Side-chain changes in a minibinder for a bacterial MarR-type protein

The binder covers a mostly helical surface of a bacterial HTH marR-type domain-containing protein, where nonpolar and aromatic side chains lie among arginines and glutamates. All structures and changes in binding described here come from computation, and none has been measured.

Target sequence: MSSKQDPPIDYRALAEFRYQIRRFLRFSEQVAREASLEPQHYQLLLALKGLPEGRKATITELAERLQIQHHSAVELINRLVERDLVSKQRDMLDQRQVILSLTPRGEEVLQTLAAYHRAELQIIGPALVAALKAILTDSALATTLQESESHHKNMDQEDQVVQEDK

Starting binder, 77 residues: MIEEVKKQLKEIKKKLKELKEAGFDEDVIALFEAQIRTVKKNLKALESGSSDDADYYLEKARRAYLYFMAAYRALAQ

Folding the sequences together gives this model.
């Protein structure tokens, strides 16, 4: 990375991005509590439903997706099983493994909470995208403006199309 | 503004009754009830006449209504 012409750090954009993330996470905590759930309960239901194709819904896999210790995942899952939101069963191929699934009640709770989260992201999303875009584009834009604006605004642009400049 | 919030409150109360009659789980119903409580709380604050905070109360009521309706439409699918 060349440091010679790096633009100044845009502290305002960095602060705004972090602020919007924190606002969203606070919202997520609040709506989970309305279902008498902790935020990690919602995150586990979501991770389970959104597990990539081909991944087994094991306790170890969900602990990794949530970035928590295995024993914490066990406790979290047990509370969701007690509430009939998640069910356990043994893996047909490896009887030592437990496979998790959403119950019908779990599906409905998740669908309701996910709808809340989607609605909130539609409201705050433009601000979040703008903040991130400012961070990612500012460095590229400043470099582009320094290189192109001073010398060859009227020059041919090599990337314009067809690509045959010769 | 206040009248639109009252209309919205009446609408979601009716939809909550429909959800209860459809037999949705108590945890799901509690989530919808929480949004109704939020709309009621902020409507009451609007009716008490504090103009300095009116935009805040309207936004809170509006968000709760939008959350309710987003989830209601999702479950209707």
């Amino acid at each position: 990375m060349s440091s010679k012409q790096d633009p100044p750090i845009d502290y305002r954009a960095l602060a705004e991005f972090r602020y919007q993330i924190r606002r969203f996470l606070r919202f997520s905590e609040q709506v989970a509590r309305e279902a008498s759930l902790e935020p990690q309960h919602y995150q586990l239901l979501l991770a389970l439903k959104g597990l990539p194709e081909g991944r087994k819904a094991t306790i170890t896999e969900l602990a990794e997706r949530l970035q928590i210790q295995h024993h914490s995942a066990v406790e979290l899952i047990n509370r969701l099983v007690e509430r009939d939101l998640v069910s356990k069963q043994r893996d047909m191929l490896d009887q030592r493994q437990v496979i998790l699934s959403l119950t019908p009640r779990g599906e409905e709770v998740l669908q309701t909470l996910a709808a809340y989260h989607r609605a909130e992201l539609q409201i705050i999303g433009p601000a979040l995208v703008a903040a991130l875009k400012a961070i990612l584009t500012d460095s590229a834009l400043a470099t582009t403006l320094q290189e192109s604006e001073s010398h060859h605004k009227n020059m041919d642009q090599e990337d314009q199309v067809v690509q045959e400049d010769k | 503004m206040i009248e639109e919030v009252k209309k919205q409150l009446k609408e979601i109360k009716k939809k909550l009754k429909e959800l209860k009659e459809a037999g949705f789980d108590e945890d799901v119903i509690a989530l919808f009830e929480a949004q109704i409580r939020t709309v009621k709380k902020n409507l009451k604050a609007l009716e008490s006449g504090s103009s300095d905070d009116a935009d805040y109360y309207l936004e809170k009521a509006r968000r709760a209504y939008l959350y309710f309706m987003a989830a209601y439409r999702a479950l209707a699918q």

Each variant carries one mutation in the binder and is compared with the reference, the best design up to that point. The starting binder is the first reference.

1. Problem: What does D27E do in the binder's second helix? Solution: The modelled interaction is about as strong as before. D27 forms salt bridges with target R83 and R105, whereas E27 keeps only the one to R83. The longer acid brings no advantage, and aspartate stays.

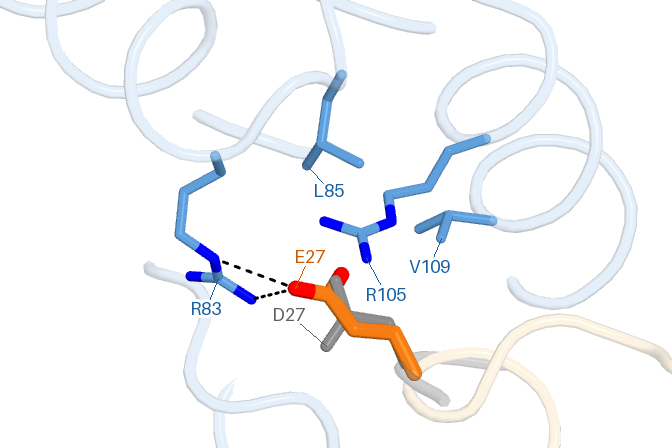
D27E, with the old side chain in gray, the new one in orange, and target R83, L85, R105 and V109 in blue. These views use one predicted model apiece and draw its polar contacts as dashes; some don't hold up in repeat predictions, and the text doesn't count them.

2. Problem: How does Y67G, in the third helix, fare? Solution: Predicted binding gets far weaker. The tyrosine lies against target F27, Y116 and E120 and hydrogen-bonds to E120, while glycine only grazes Y116 and A119. Removing the ring probably leaves this patch uncovered, and glycine may also loosen the helix. Y67 is kept.

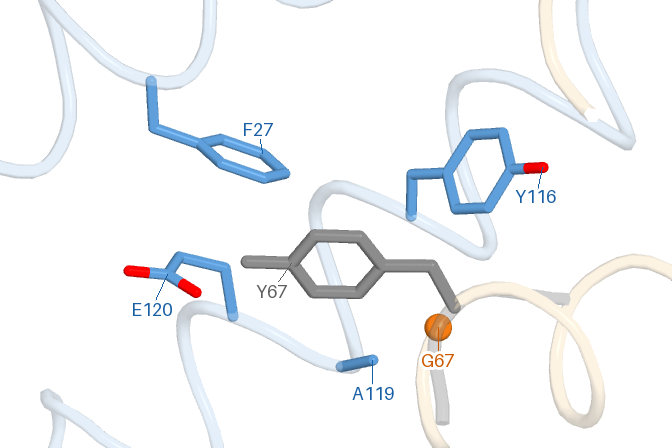
Y67G with target F27, Y116, A119 and E120.

3. Problem: What follows from L31V in the second helix? Solution: The modelled interaction weakens, so leucine remains. Both residues contact target A35, T112, L113 and Y116, with a backbone hydrogen bond to Y116. Valine even adds target E34, and the backbone of binder D25 gains a hydrogen bond to target E108. These contacts do not explain the loss, though valine's shorter reach and lower helix preference might.

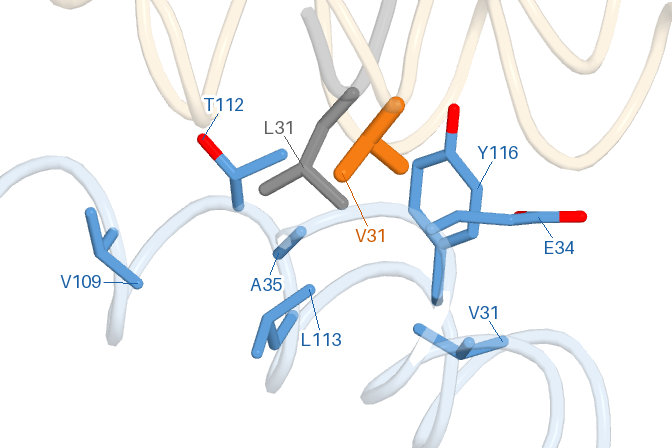
L31V among target E34, A35, T112, L113 and Y116.

4. Problem: What is the effect of A70S in the third helix? Solution: Computed binding holds steady. Serine rests on target A115 as alanine does and adds a hydrogen bond to its backbone. That bond may only repay the cost of taking the hydroxyl out of water. The reference keeps A70.

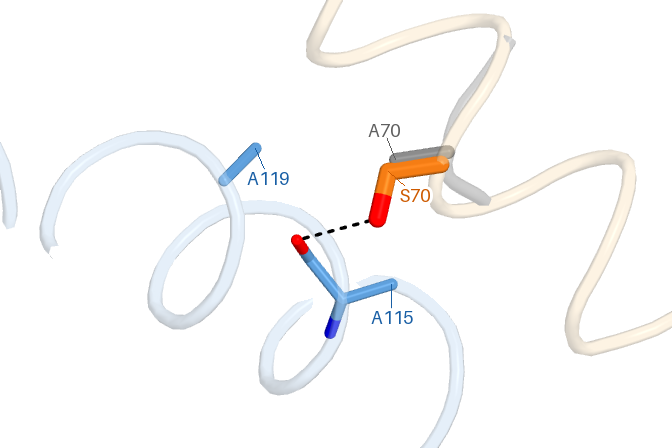
A70S beside target A115 and A119.

5. Problem: How does Y67N compare with the reference? Solution: The modelled interaction is much weaker, and the mutation is dropped. Asparagine retains the contact with target Y116 but loses F27 and E120, including the hydrogen bond. Together with the glycine variant, this suggests that the site needs the reach and broad face of a large side chain.

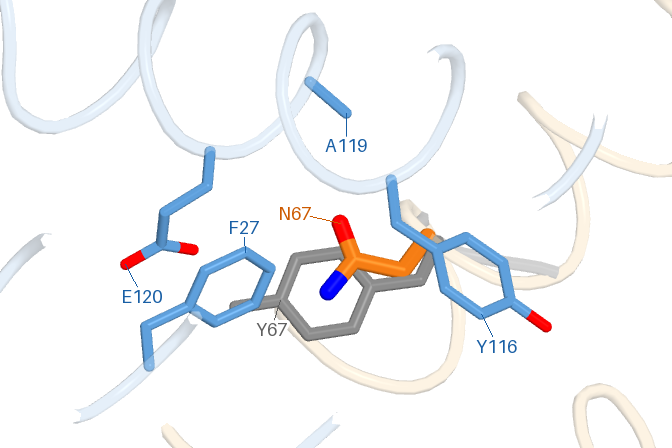
Y67N with target F27, Y116, A119 and E120.

6. Problem: What happens with A71F in the third helix? Solution: Predicted binding weakens sharply. Alanine sits against target T112 and Y116, but with phenylalanine the binder cannot be placed reliably, so its new contacts are unknown. The ring is probably too large for the space, and A71 stays.

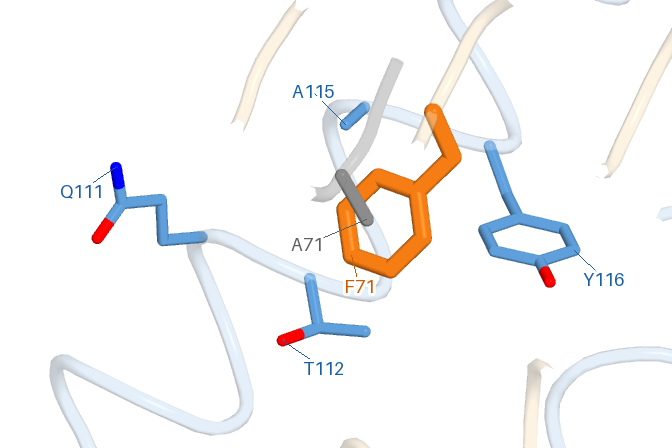
A71F near target Q111, T112, A115 and Y116.

7. Problem: What comes of R73E, a charge reversal in the third helix? Solution: The modelled interaction gets stronger, and this variant becomes the reference. Neither residue keeps a lasting contact with the target, so direct contacts offer no explanation. A more favorable overall charge or a steadier helix is possible.

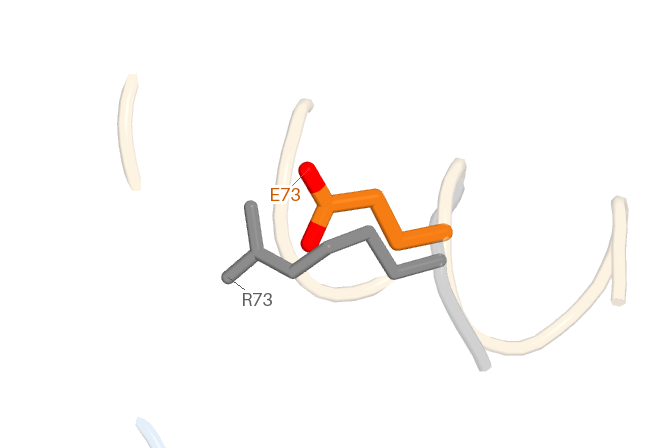
R73E, with no target residue close enough to be drawn.

8. Problem: How does D25S, in the loop before the second helix, affect the design? Solution: Computed binding strengthens, and S25 joins E73 in the reference. Serine stays against target R105 but gives up aspartate's salt bridge to it. The gain is not evident from the contacts; perhaps a small neutral residue is more comfortable near the negative charges of target E108 and binder D27.

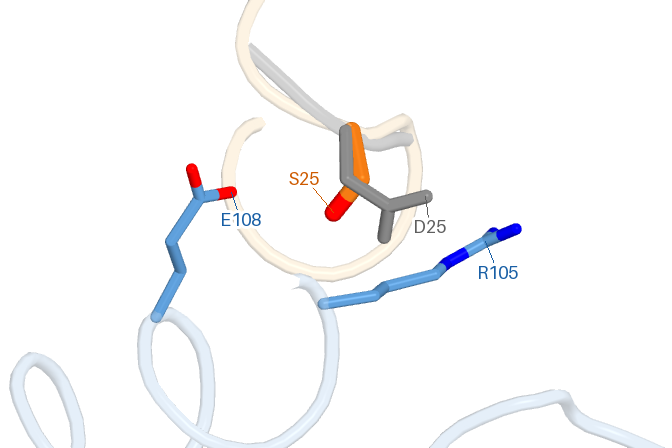
D25S beside target R105 and E108.

9. Problem: What does L31K do? Solution: The modelled interaction becomes far weaker. In the current reference, leucine nestles among target A35, L37, T112, L113 and Y116, while the lysine variant yields no trustworthy arrangement of the complex. Burying a charge in this largely nonpolar pocket is likely to be costly. L31 is retained.

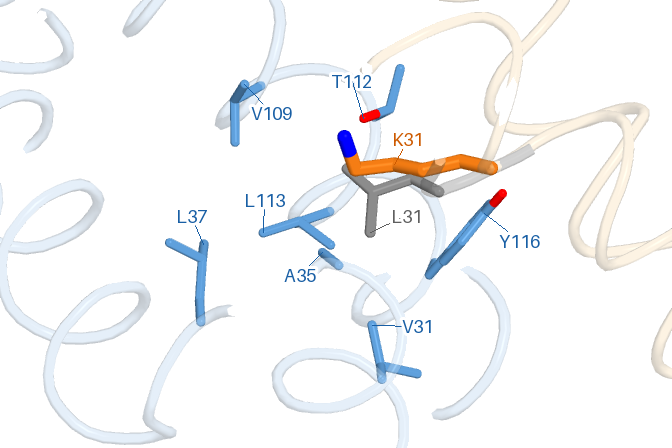
L31K among target A35, L37, T112, L113 and Y116.

10. Problem: What is the result of F32Q in the second helix? Solution: Predicted binding gets stronger, and Q32 is carried forward. Phenylalanine leans on target T112, whereas glutamine hydrogen-bonds to target Y116 through both side chain and backbone. Elsewhere, binder S25 gains a backbone hydrogen bond to target E108, and binder D27 and Y67 pick up target V109 and A119, respectively. Binder A74 loses its backbone hydrogen bond to target Q111, and binder L75 no longer rests on that residue. Pairing with the tyrosine hydroxyl, along with a small resettling of the binder, plausibly accounts for the gain.

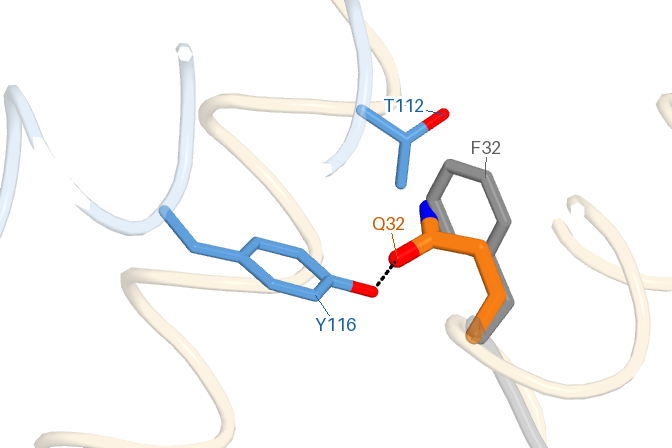
F32Q with target T112 and Y116.

11. Problem: How does the loop mutation F24Y fare? Solution: There is little change in the modelled interaction. Either ring lies against target E108, and the added hydroxyl finds no hydrogen-bond partner on the target. F24 remains.

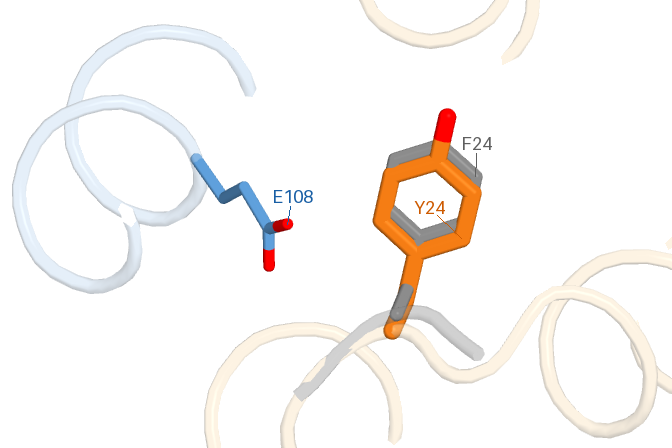
F24Y next to target E108.

12. Problem: What follows from E26N at the start of the second helix? Solution: Predicted strength stays about level. Glutamate and asparagine both merely brush target R105, so the charge here seems to contribute little. The reference keeps E26.

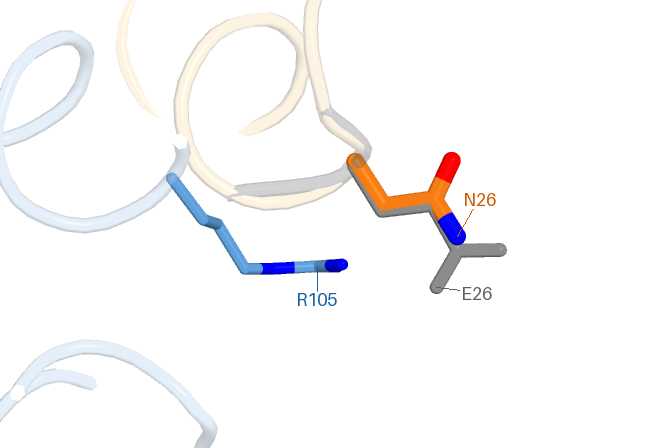
E26N near target R105.

13. Problem: What happens with Q35M in the second helix? Solution: The modelled interaction is essentially unchanged. Methionine meets target Y116 just as glutamine does, which suggests that this contact does not depend on the amide. The mutation is not adopted.

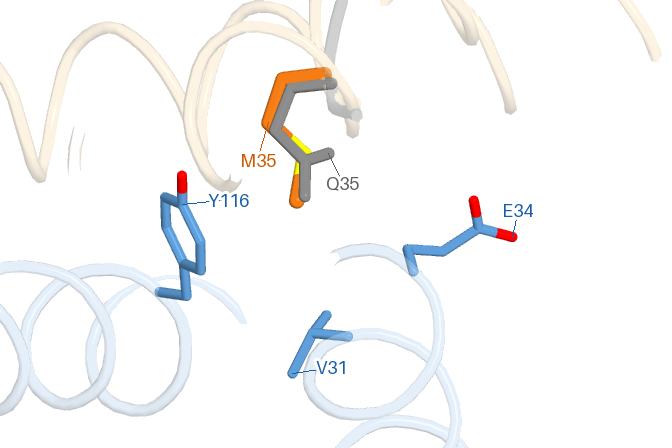
Q35M with target V31, E34 and Y116.

14. Problem: What is the effect of R37K, farther along the same helix? Solution: Computed binding is comparable to that of the reference, which stands. Arginine hydrogen-bonds to the backbone of target E34, while lysine makes no persistent target contact. The bond appears to be worth little, perhaps because water can replace it.

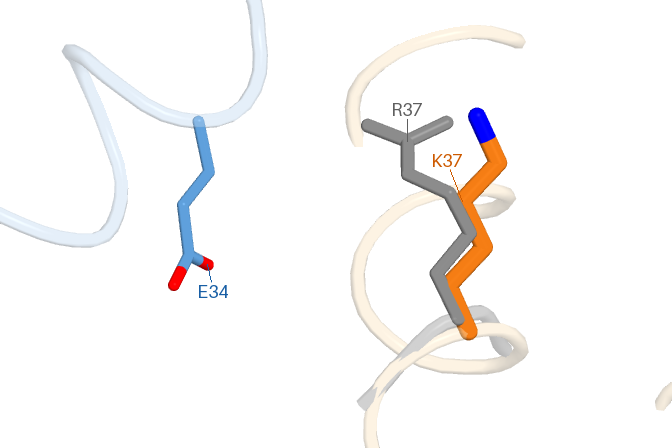
R37K beside target E34.

15. Problem: How does F68V in the third helix turn out? Solution: The modelled interaction hardly shifts. Both side chains only skim target Y116. Binder R37 loses its hydrogen bond to the backbone of target E34, again with no clear penalty. F68 stays.

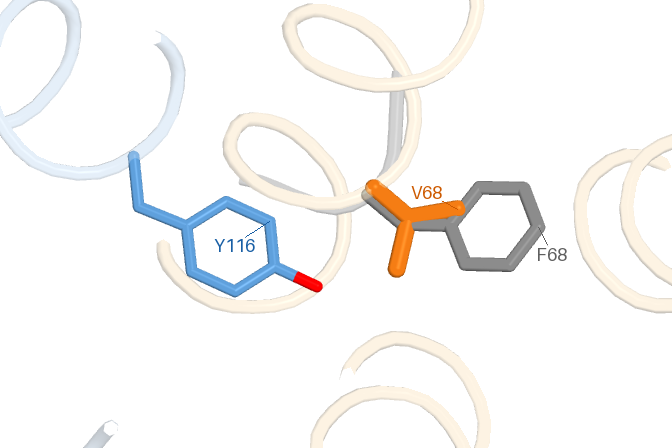
F68V near target Y116.

16. Problem: What does F68N do at the same position? Solution: Predicted binding is much the same, and the reference is unchanged. Asparagine, like phenylalanine, has only a glancing contact with target Y116. Since aromatic, branched and polar residues fare alike, this position probably adds little to the interface.

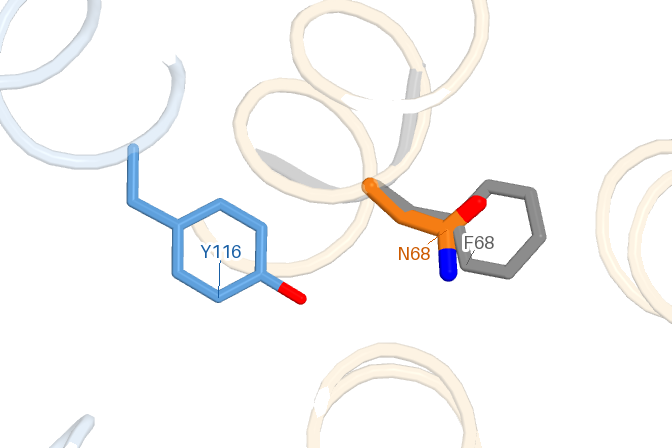
F68N near target Y116.

The best design overall is variant 10, which carries D25S + F32Q + R73E. Its modelled interaction is far stronger than that of the starting binder, and its interface is predicted with confidence.

Final sequence: MIEEVKKQLKEIKKKLKELKEAGFSEDVIALQEAQIRTVKKNLKALESGSSDDADYYLEKARRAYLYFMAAYEALAQ

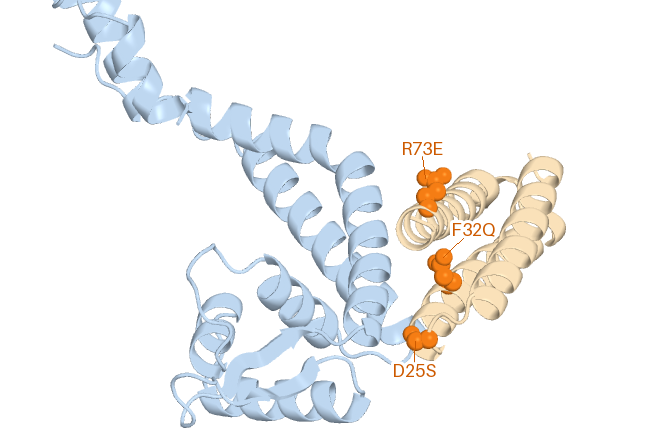
The whole final complex, with the target in pale blue, the binder in pale orange and the side chains of D25S + F32Q + R73E as orange spheres.

The predictions favor a binder that surrounds target Y116 and covers the nonpolar surface beside it. Three binder positions appear to carry this fit: leucine at 31 for the pocket around target A35 and L113, a large aromatic residue at 67, where tyrosine spans target F27, Y116 and E120, and a small residue such as alanine at 71. They also favor a hydrogen-bonding glutamine at binder position 32, serine over aspartate at 25, and glutamate over arginine at 73, away from the contact surface.

Either acid serves at binder position 27, facing target R83, and positions 24, 26, 35, 37, 68 and 70 tolerate the substitutions tried. The changes to avoid, according to the predictions, are a shorter or charged side chain at 31, a small one at 67 and a bulky one at 71.